# Editing a minibinder against a bacterial anti-sigma factor antagonist

The target is a bacterial anti-sigma factor antagonist.

Target sequence: MTISTKISNDGKELTIKVEGRFDFNAHREFRAAYEQAKSNSTKFVVDMAETDYMDSSALGMLLLLREKVGGDNANISIVKCKPEIRQIFDISNFKHMFHIE

Starting binder sequence: SSEEEEEEDEDEEEEIWKLAKYLLQLIQLVADNSDDNNKLKKKFLEDIRETLIKFLDKFKVSDEVRKFIKKALRIIKKLIKKIDEEEEN

In silico complex, binder last:
């Protein structure tokens, strides 16, 4: 599991890239990623192009991100999910809370 | 450094409690989902069950958090049983 971050040129968009397994072992690194950068960012992107596995603890961690960065006003996109992972977002009805691309 | 260890344990239990609360919400969302893909619903509920059991077995949690997780596990058991009965009919 590797978590990396990138901030856009204008400082308003934070991208969090999750590589490998997205499960509870990632919770400290995932929380650190958005807590370090959240003061200037108004949009968050979770890039899952290289996420090979995700479980329900990761869904909870995404909901914690949403709570921390704006709740109902949060602007979070989850992008580049593999088909198996996208099915998890579909069954959990995440598109009402996140932009699933 | 001993203060850092205590803070990490408290942070971890608090995060587990928040996650368990969100997982219970996800259980309810799956139960309310009108999609007829019962196999996927059951697999998703079983994944939540495994995560909650890991919280109980591998981490320090208070009695309050433990009781909450056990309640969520009972709800999952009922929902899986309902799905299994639908598949037999």
């Amino acid at each position: 599991m590797t978590i990396s971050t990138k901030i856009s040129n204008d400082g308003k968009e934070l991208t969090i890239k999750v590589e490998g397994r997205f499960d509870f072992n990632a919770h400290r690194e995932f929380r650190a990623a958005y807590e370090q950068a959240k003061s200037n960012s108004t949009k968050f992107v979770v890039d899952m192009a290289e996420t090979d596995y995700m479980d329900s603890s990761a869904l909870g961690m995404l909901l914690l991100l949403r709570e921390k960065v704006g709740g109902d006003n949060a602007n979070i996109s989850i992008v580049k999910c593999k088909p198996e992972i996208r099915q998890i977002f579909d069954i959990s009805n995440f598109k009402h809370m996140f932009h699933i691309e | 450094s001993s203060e850092e260890e205590e803070e990490e344990d408290e942070d971890e239990e608090e995060e587990i409690w928040k996650l368990a609360k969100y997982l219970l919400q996800l259980i309810q969302l799956v139960a309310d989902n009108s999609d007829d893909n019962n196999k996927l619903k059951k697999k998703f509920l079983e994944d939540i069950r495994e995560t909650l059991i890991k919280f109980l077995d591998k981490f320090k949690v208070s009695d309050e958090v433990r009781k909450f997780i056990k309640k969520a596990l009972r709800i999952i058991k009922k929902l899986i049983k309902k799905i299994d009965e639908e598949e037999e009919n």

All structures and changes in binding described here come from computation, not experiment.

## The helices facing target Phe24, Leu59 and Ser56

Problem: The starting design is the first incumbent, the best design so far. What happens with binder edits Glu12 to His and Glu15 to Asp in helix 1, plus Phe59 to Asn in a loop?

Solution: The modelled interface deteriorates, so the edits are dropped. His12 loses the glutamate's salt bridge to target Arg28 and hydrogen bond to His27, and Asn59 leaves target Phe24. Asp15 still pairs with target Arg31. Lost charge pairing and lost aromatic contact could both matter.

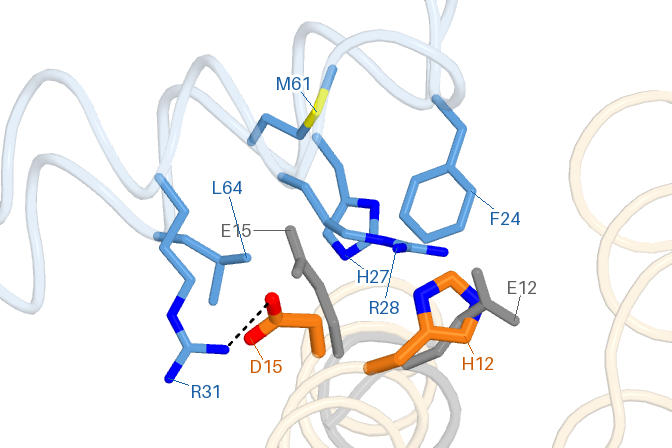
Glu15 to Asp and Glu12 to His, old side chains gray and new orange, with target Phe24, His27, Arg28 and Arg31 in blue. The close-ups each come from a single predicted structure, whose polar contacts are dashed; the text goes by what most predictions agree on, which may be fewer bonds.

Problem: How do Lys18 to Tyr and Val30 to Met in helix 1 fare alongside Phe59 to Tyr?

Solution: They are predicted to be deleterious and are discarded. Tyr18 removes a positive charge near target Lys68 and touches Leu64 and Glu67, but binder Leu19 and Tyr22 lose target Leu64. Contacts at the other edited positions hardly change.

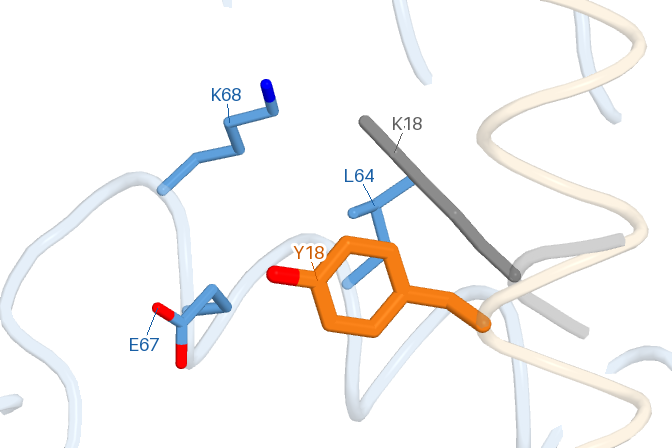
Lys18 to Tyr beside target Leu64, Glu67 and Lys68.

Problem: What does Phe44 to Leu, in helix 2, do alone?

Solution: It is predicted to be neutral, and the incumbent stays. Leucine keeps target Leu59 and Ile88 but gives up Ile91 and Ser92. New contacts, including a hydrogen bond from binder Asn33 to target Asn93, may compensate.

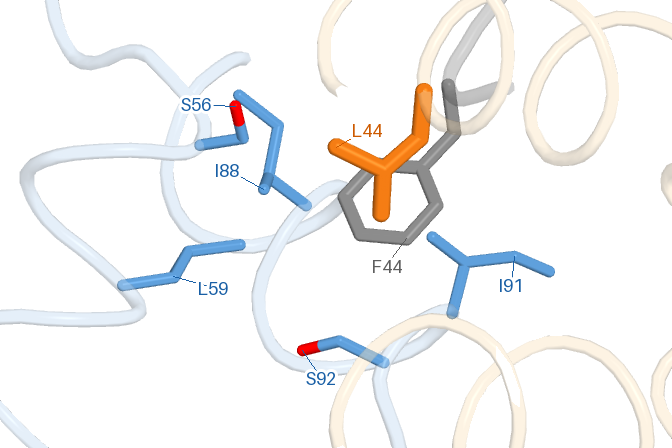
Phe44 to Leu among target Leu59, Ile88, Ile91 and Ser92.

Problem: What follows from Leu26 to Thr in helix 1 with Lys41 to Trp in helix 2?

Solution: The pair is predicted to destabilize the complex greatly and is dropped. Leu26 lies against target Leu59 and Leu63 in the incumbent, and Lys41 against target Ile91. The edited binder cannot be placed reliably, so its contacts offer no explanation.

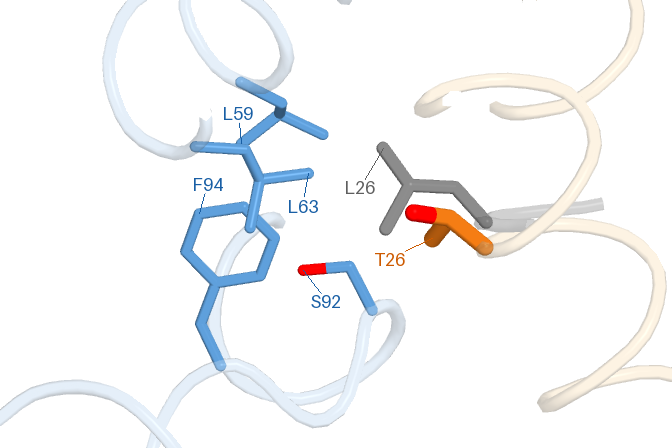
Leu26 to Thr with target Leu59, Leu63 and Phe94.

Problem: How does helix 1 take Glu15 to Asp and Leu19 to Phe?

Solution: The modelled interface deteriorates sharply, and neither is kept. Asp15 retains its salt bridge to target Arg31 but loses His27 and Leu64. Phe19 adds target His27 to the leucine's partners, Phe24, Gly60, Met61 and Leu64, though its ring may crowd that patch.

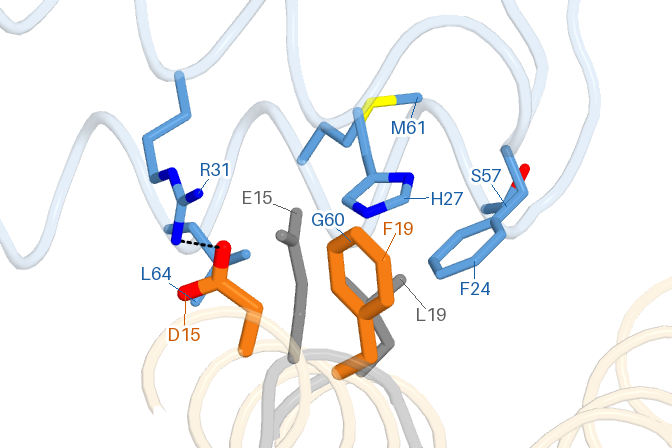
Leu19 to Phe and Glu15 to Asp near target Phe24, His27, Arg31 and Leu64.

Problem: What is the effect of Thr51 to Ile in helix 2?

Solution: Predicted to be strongly deleterious, it is rejected. Isoleucine touches target Ser56 and Ser57 but lacks the hydroxyl that bonds to Ser56, a likely cost. Farther away, binder Glu12 loses target His27, and binder Ile16 loses target Phe24.

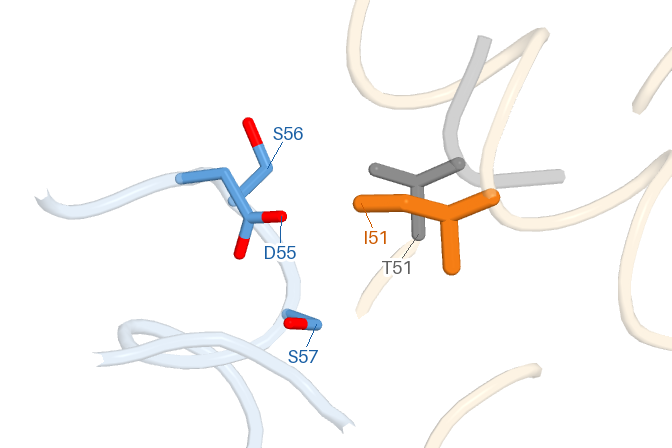
Thr51 to Ile beside target Asp55, Ser56 and Ser57.

Problem: Where does a trial of Glu15 to Asn with Phe44 to Ile lead?

Solution: It is predicted to destabilize the complex, so the incumbent stands. Uncharged Asn15 forfeits the salt bridge to target Arg31 and the hydrogen bond to His27. Ile44 holds target Ile88 and Ile91 but releases Leu59 and Ser92. Either edit could be responsible.

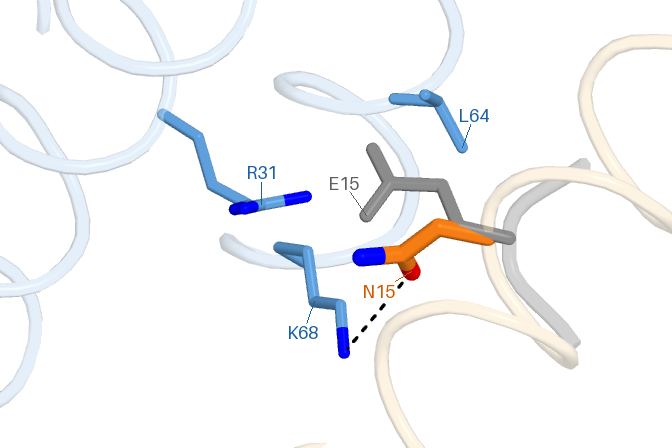
Glu15 to Asn near target Arg31, Leu64 and Lys68, with the old binder laid onto the new pose.

Problem: What comes of Glu12 to Pro and Leu26 to Met?

Solution: The modelled interface deteriorates greatly, and both are dropped. Pro12 loses the glutamate's hold on target Phe24, His27 and Arg28, and proline may also distort the helix. Met26 keeps target Leu59 and Leu63 and adds Phe94, but its own effect is unknown.

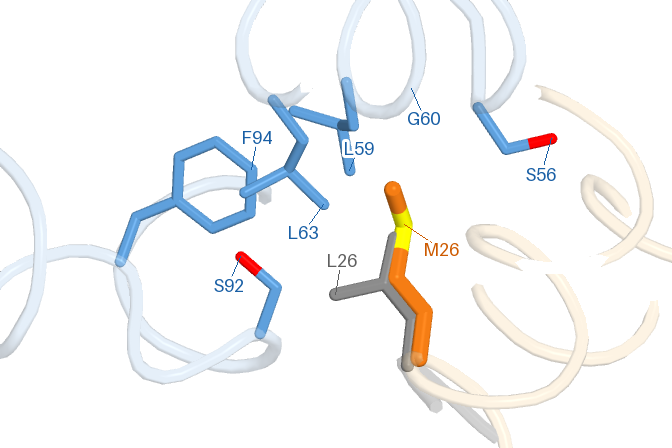
Leu26 to Met among target Leu59, Leu63 and Phe94.

Problem: What if Leu19 to Phe is paired with Phe59 to Tyr?

Solution: This is predicted to be highly deleterious and is set aside. Phe19 trades target Gly60 and Leu64 for His27 and Ser57, while Tyr59 only grazes target Phe24. Both trials with Phe19 suggest that leucine fits better, though neither isolates it.

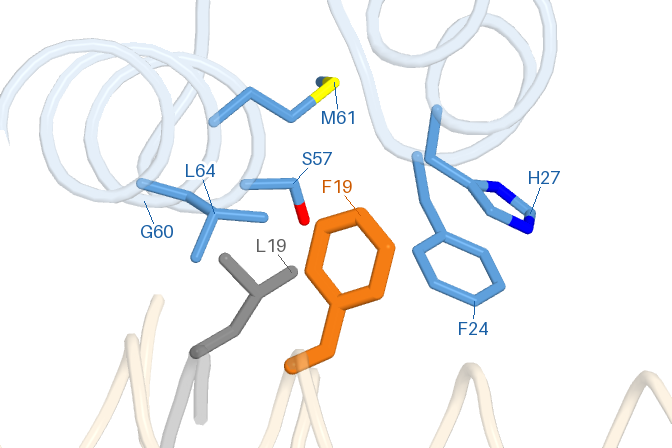
Leu19 to Phe with target Phe24, His27, Gly60, Met61 and Leu64.

Problem: How does the complex respond to Glu12 to Lys and Tyr22 to Leu, both in helix 1?

Solution: The edits are predicted to destabilize it severely and are discarded. Lys12 loses target His27 and cannot pair with the likewise positive Arg28. Leu22 keeps target Leu63 and Leu64 and adds Gly60, but loses the hydrogen bond to Glu67. The charge reversal is a plausible, unproven cause.

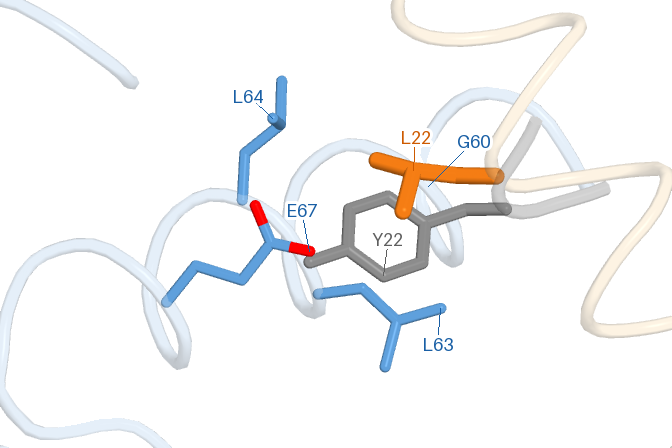
Tyr22 to Leu facing target Gly60, Leu63, Leu64 and Glu67.

## Around target Ile91 and Asp55

Problem: What does Phe44 to Val do by itself?

Solution: The modelled interface improves, giving a new incumbent. Valine keeps target Ile88 and Ile91 and lets go of Leu59 and Ser92. Binder Val30 now reaches target Ser92, and binder Leu29 and Asn33 gain hydrogen bonds to target Asn93 and Asp90, respectively, although binder Glu12 loses target His27. A side chain smaller than leucine or isoleucine may let this end of the binder settle closer.

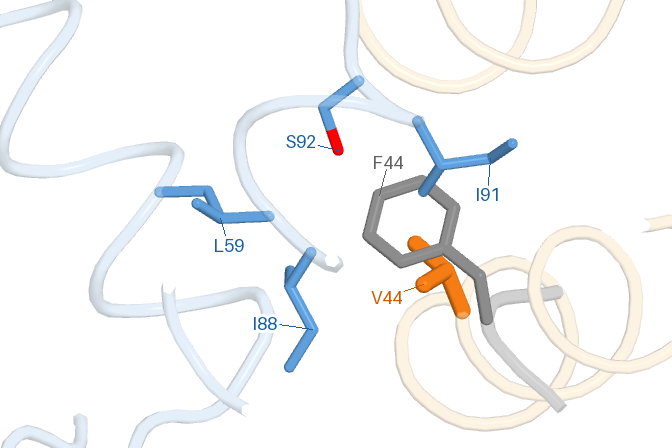
Phe44 to Val among target Leu59, Ile88, Ile91 and Ser92.

Problem: With Val44 in place, what about Lys18 to Tyr and, in helix 2, Leu40 to Val?

Solution: They are predicted to be deleterious and are not kept. Tyr18 still meets target Leu64, and Val40 still meets target Gln87 and Ile91. Binder Tyr22 loses its hydrogen bond to target Glu67, but the contacts explain little.

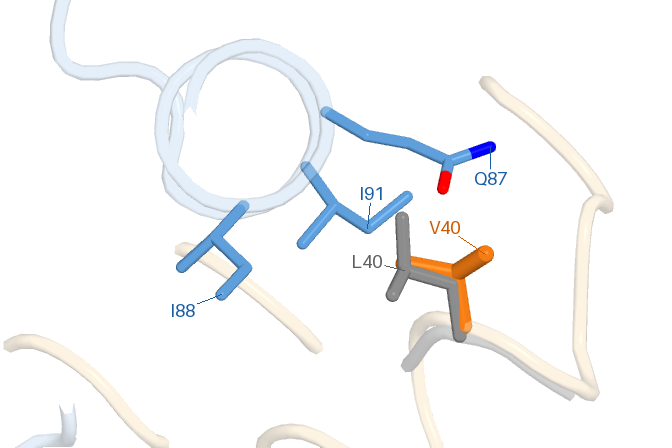
Leu40 to Val beside target Gln87, Ile88 and Ile91.

Problem: How does Leu26 to Phe fare?

Solution: The modelled interface deteriorates sharply, so leucine stays. The ring keeps target Leu59 and reaches Ser92, but binder Val30 loses that serine and binder Leu29 loses its backbone bond to target Asn93. The added bulk may wedge this region apart.

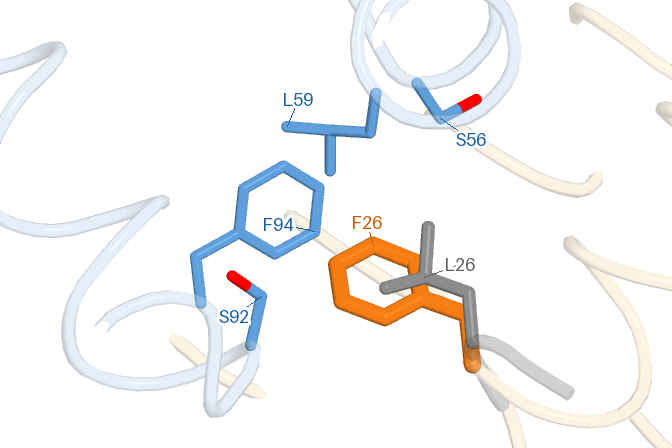
Leu26 to Phe near target Leu59, Ser92 and Phe94.

Problem: What results from Asp47 to Met in helix 2 together with Phe59 to Tyr?

Solution: The pair is predicted to stabilize the complex, and both join the incumbent. Met47 removes a negative charge beside target Asp55 and reaches Ile88, while keeping only its backbone hydrogen bond to Ser56. Tyr59 stays against target Phe24. Less repulsion and more nonpolar contact could explain the gain, though neither edit is tested alone.

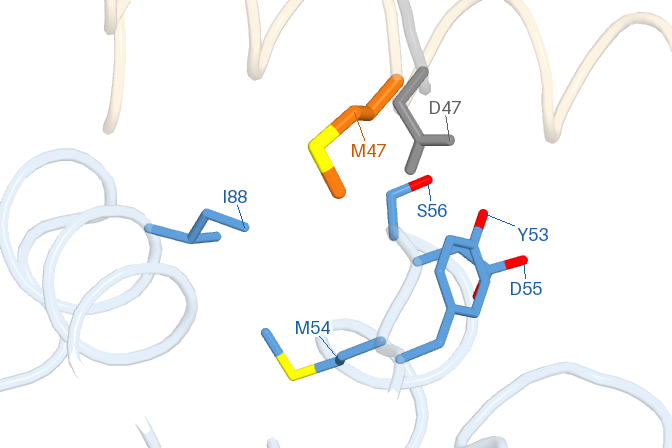
Asp47 to Met with target Asp55, Ser56 and Ile88.

## The surface around target Gly60 and Leu63

Problem: What do Tyr22 to Ser and Leu29 to Phe do in helix 1?

Solution: The modelled interface deteriorates, and the incumbent holds. Ser22 keeps target Leu63 but loses Leu64 and Glu67. Phe29 rests on target Asn93 and His96 without the former backbone bond, and binder Asn33 loses its bonds to target Asp90 and Ile91, which may be costly.

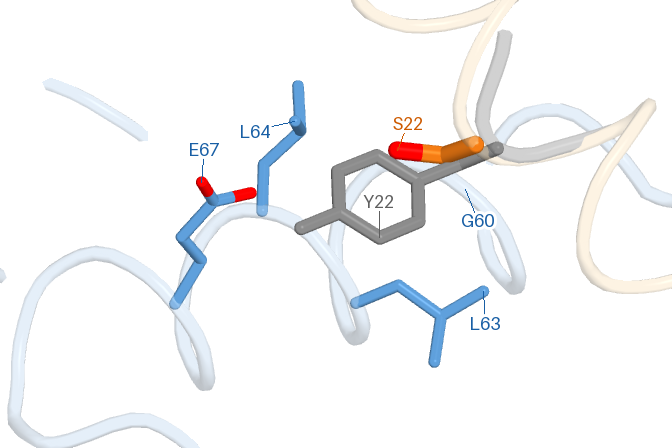
Tyr22 to Ser facing target Gly60, Leu63, Leu64 and Glu67.

Problem: How does Leu26 to Phe behave now that Met47 and Tyr59 are present?

Solution: It is again predicted to be strongly deleterious and is dropped. The ring exchanges target Ser92 for Leu63 and Phe94, while hydrogen bonds from binder Leu29 and Asn33 to target Asn93, Asp90 and Ile91 disappear. The repeated result points to a size limit.

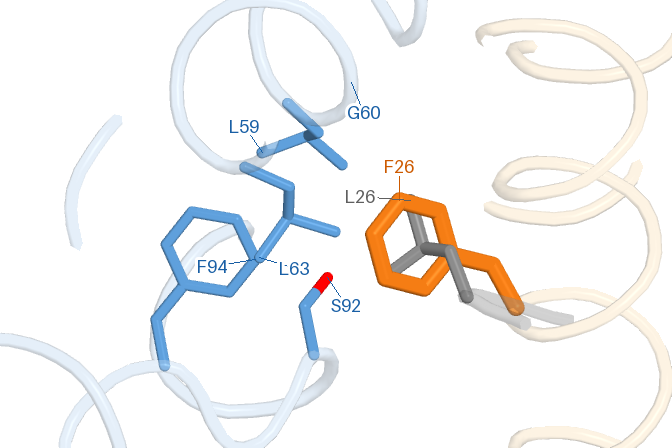
Leu26 to Phe among target Leu59, Leu63, Ser92 and Phe94.

Problem: What happens with Asp11 to Glu and Tyr22 to Ala in helix 1, plus Ala72 to Val in helix 3?

Solution: The set is predicted to be beneficial and enters the incumbent. Glu11 preserves salt bridges to target Arg28 and Arg31, and Val72 has no lasting target contact. Ala22 gives up target Leu64 and Glu67 and sits against Gly60 and Leu63, while binder Leu29 gains contact with target Asn93 and Met97. Alanine favors helices and may allow a closer fit, but no single edit can be credited.

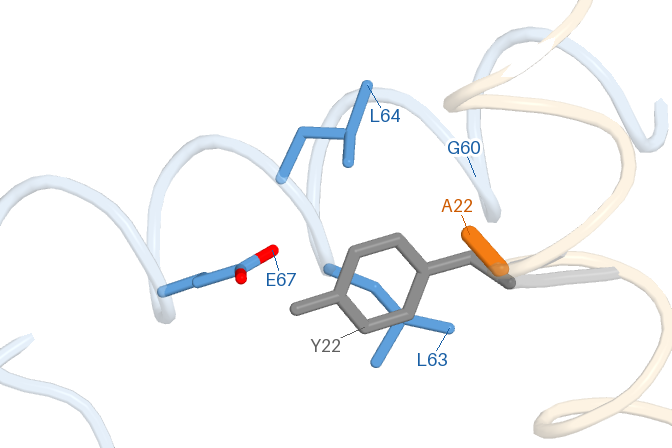
Tyr22 to Ala beside target Gly60, Leu63, Leu64 and Glu67.

Problem: What is the outcome of Val30 to Gln, Met47 to Phe and Thr51 to Ser?

Solution: Together they are predicted to destabilize the complex greatly, and none is kept. Gln30 adds a hydrogen bond to target Ser92, and Phe47 extends to target Leu59. Ser51 bonds to the backbone of target Ser56 but loses Ser57. Binder Ala22 leaves target Gly60, and binder Leu29 loses target Met97 and its bond to Asn93, so the new contacts may come at the expense of overall fit.

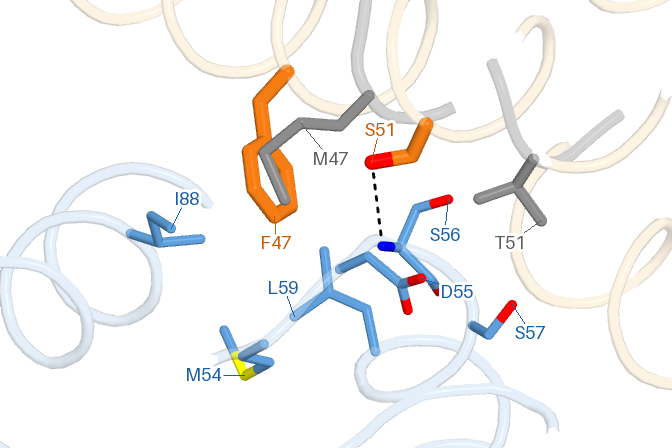
Met47 to Phe and Thr51 to Ser near target Asp55, Ser56, Ser57, Leu59 and Ile88.

## The whole interface

The best design carries Glu11, Ala22, Val44, Met47, Tyr59 and Val72, and its modelled interface is greatly improved over the start.

Final sequence: SSEEEEEEDEEEEEEIWKLAKALLQLIQLVADNSDDNNKLKKKVLEMIRETLIKFLDKYKVSDEVRKFIKKVLRIIKKLIKKIDEEEEN

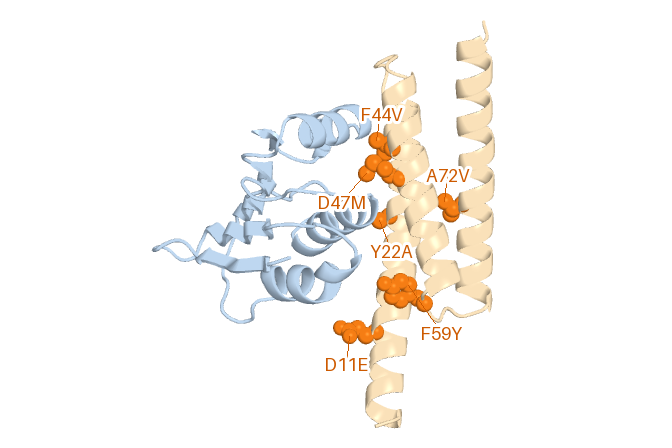
The final complex, target pale blue and binder pale orange, with side chains that differ from the start as orange spheres.

The predictions favor a nonpolar binder face of modest bulk: Leu19 against target Phe24, Gly60, Met61 and Leu64, Leu26 against target Leu59, and a small Val44 against target Ile91. Binder Ile16, Phe55 and Tyr59 surround target Phe24. Alanine at binder position 22 and a flexible, uncharged Met47 beside target Asp55 are also favored, though only on the evidence of combined edits.

Among polar contacts, the predictions favor acidic binder residues at 11 and 15 facing target Arg28 and Arg31, the Thr51 hydroxyl at target Ser56, and hydrogen bonds from binder Leu29 and Asn33 to target Asp90, Ile91 and Asn93. They argue most directly against Phe26 and Ile51 in the binder, and less directly against Phe19 or replacing Glu12 or Glu15.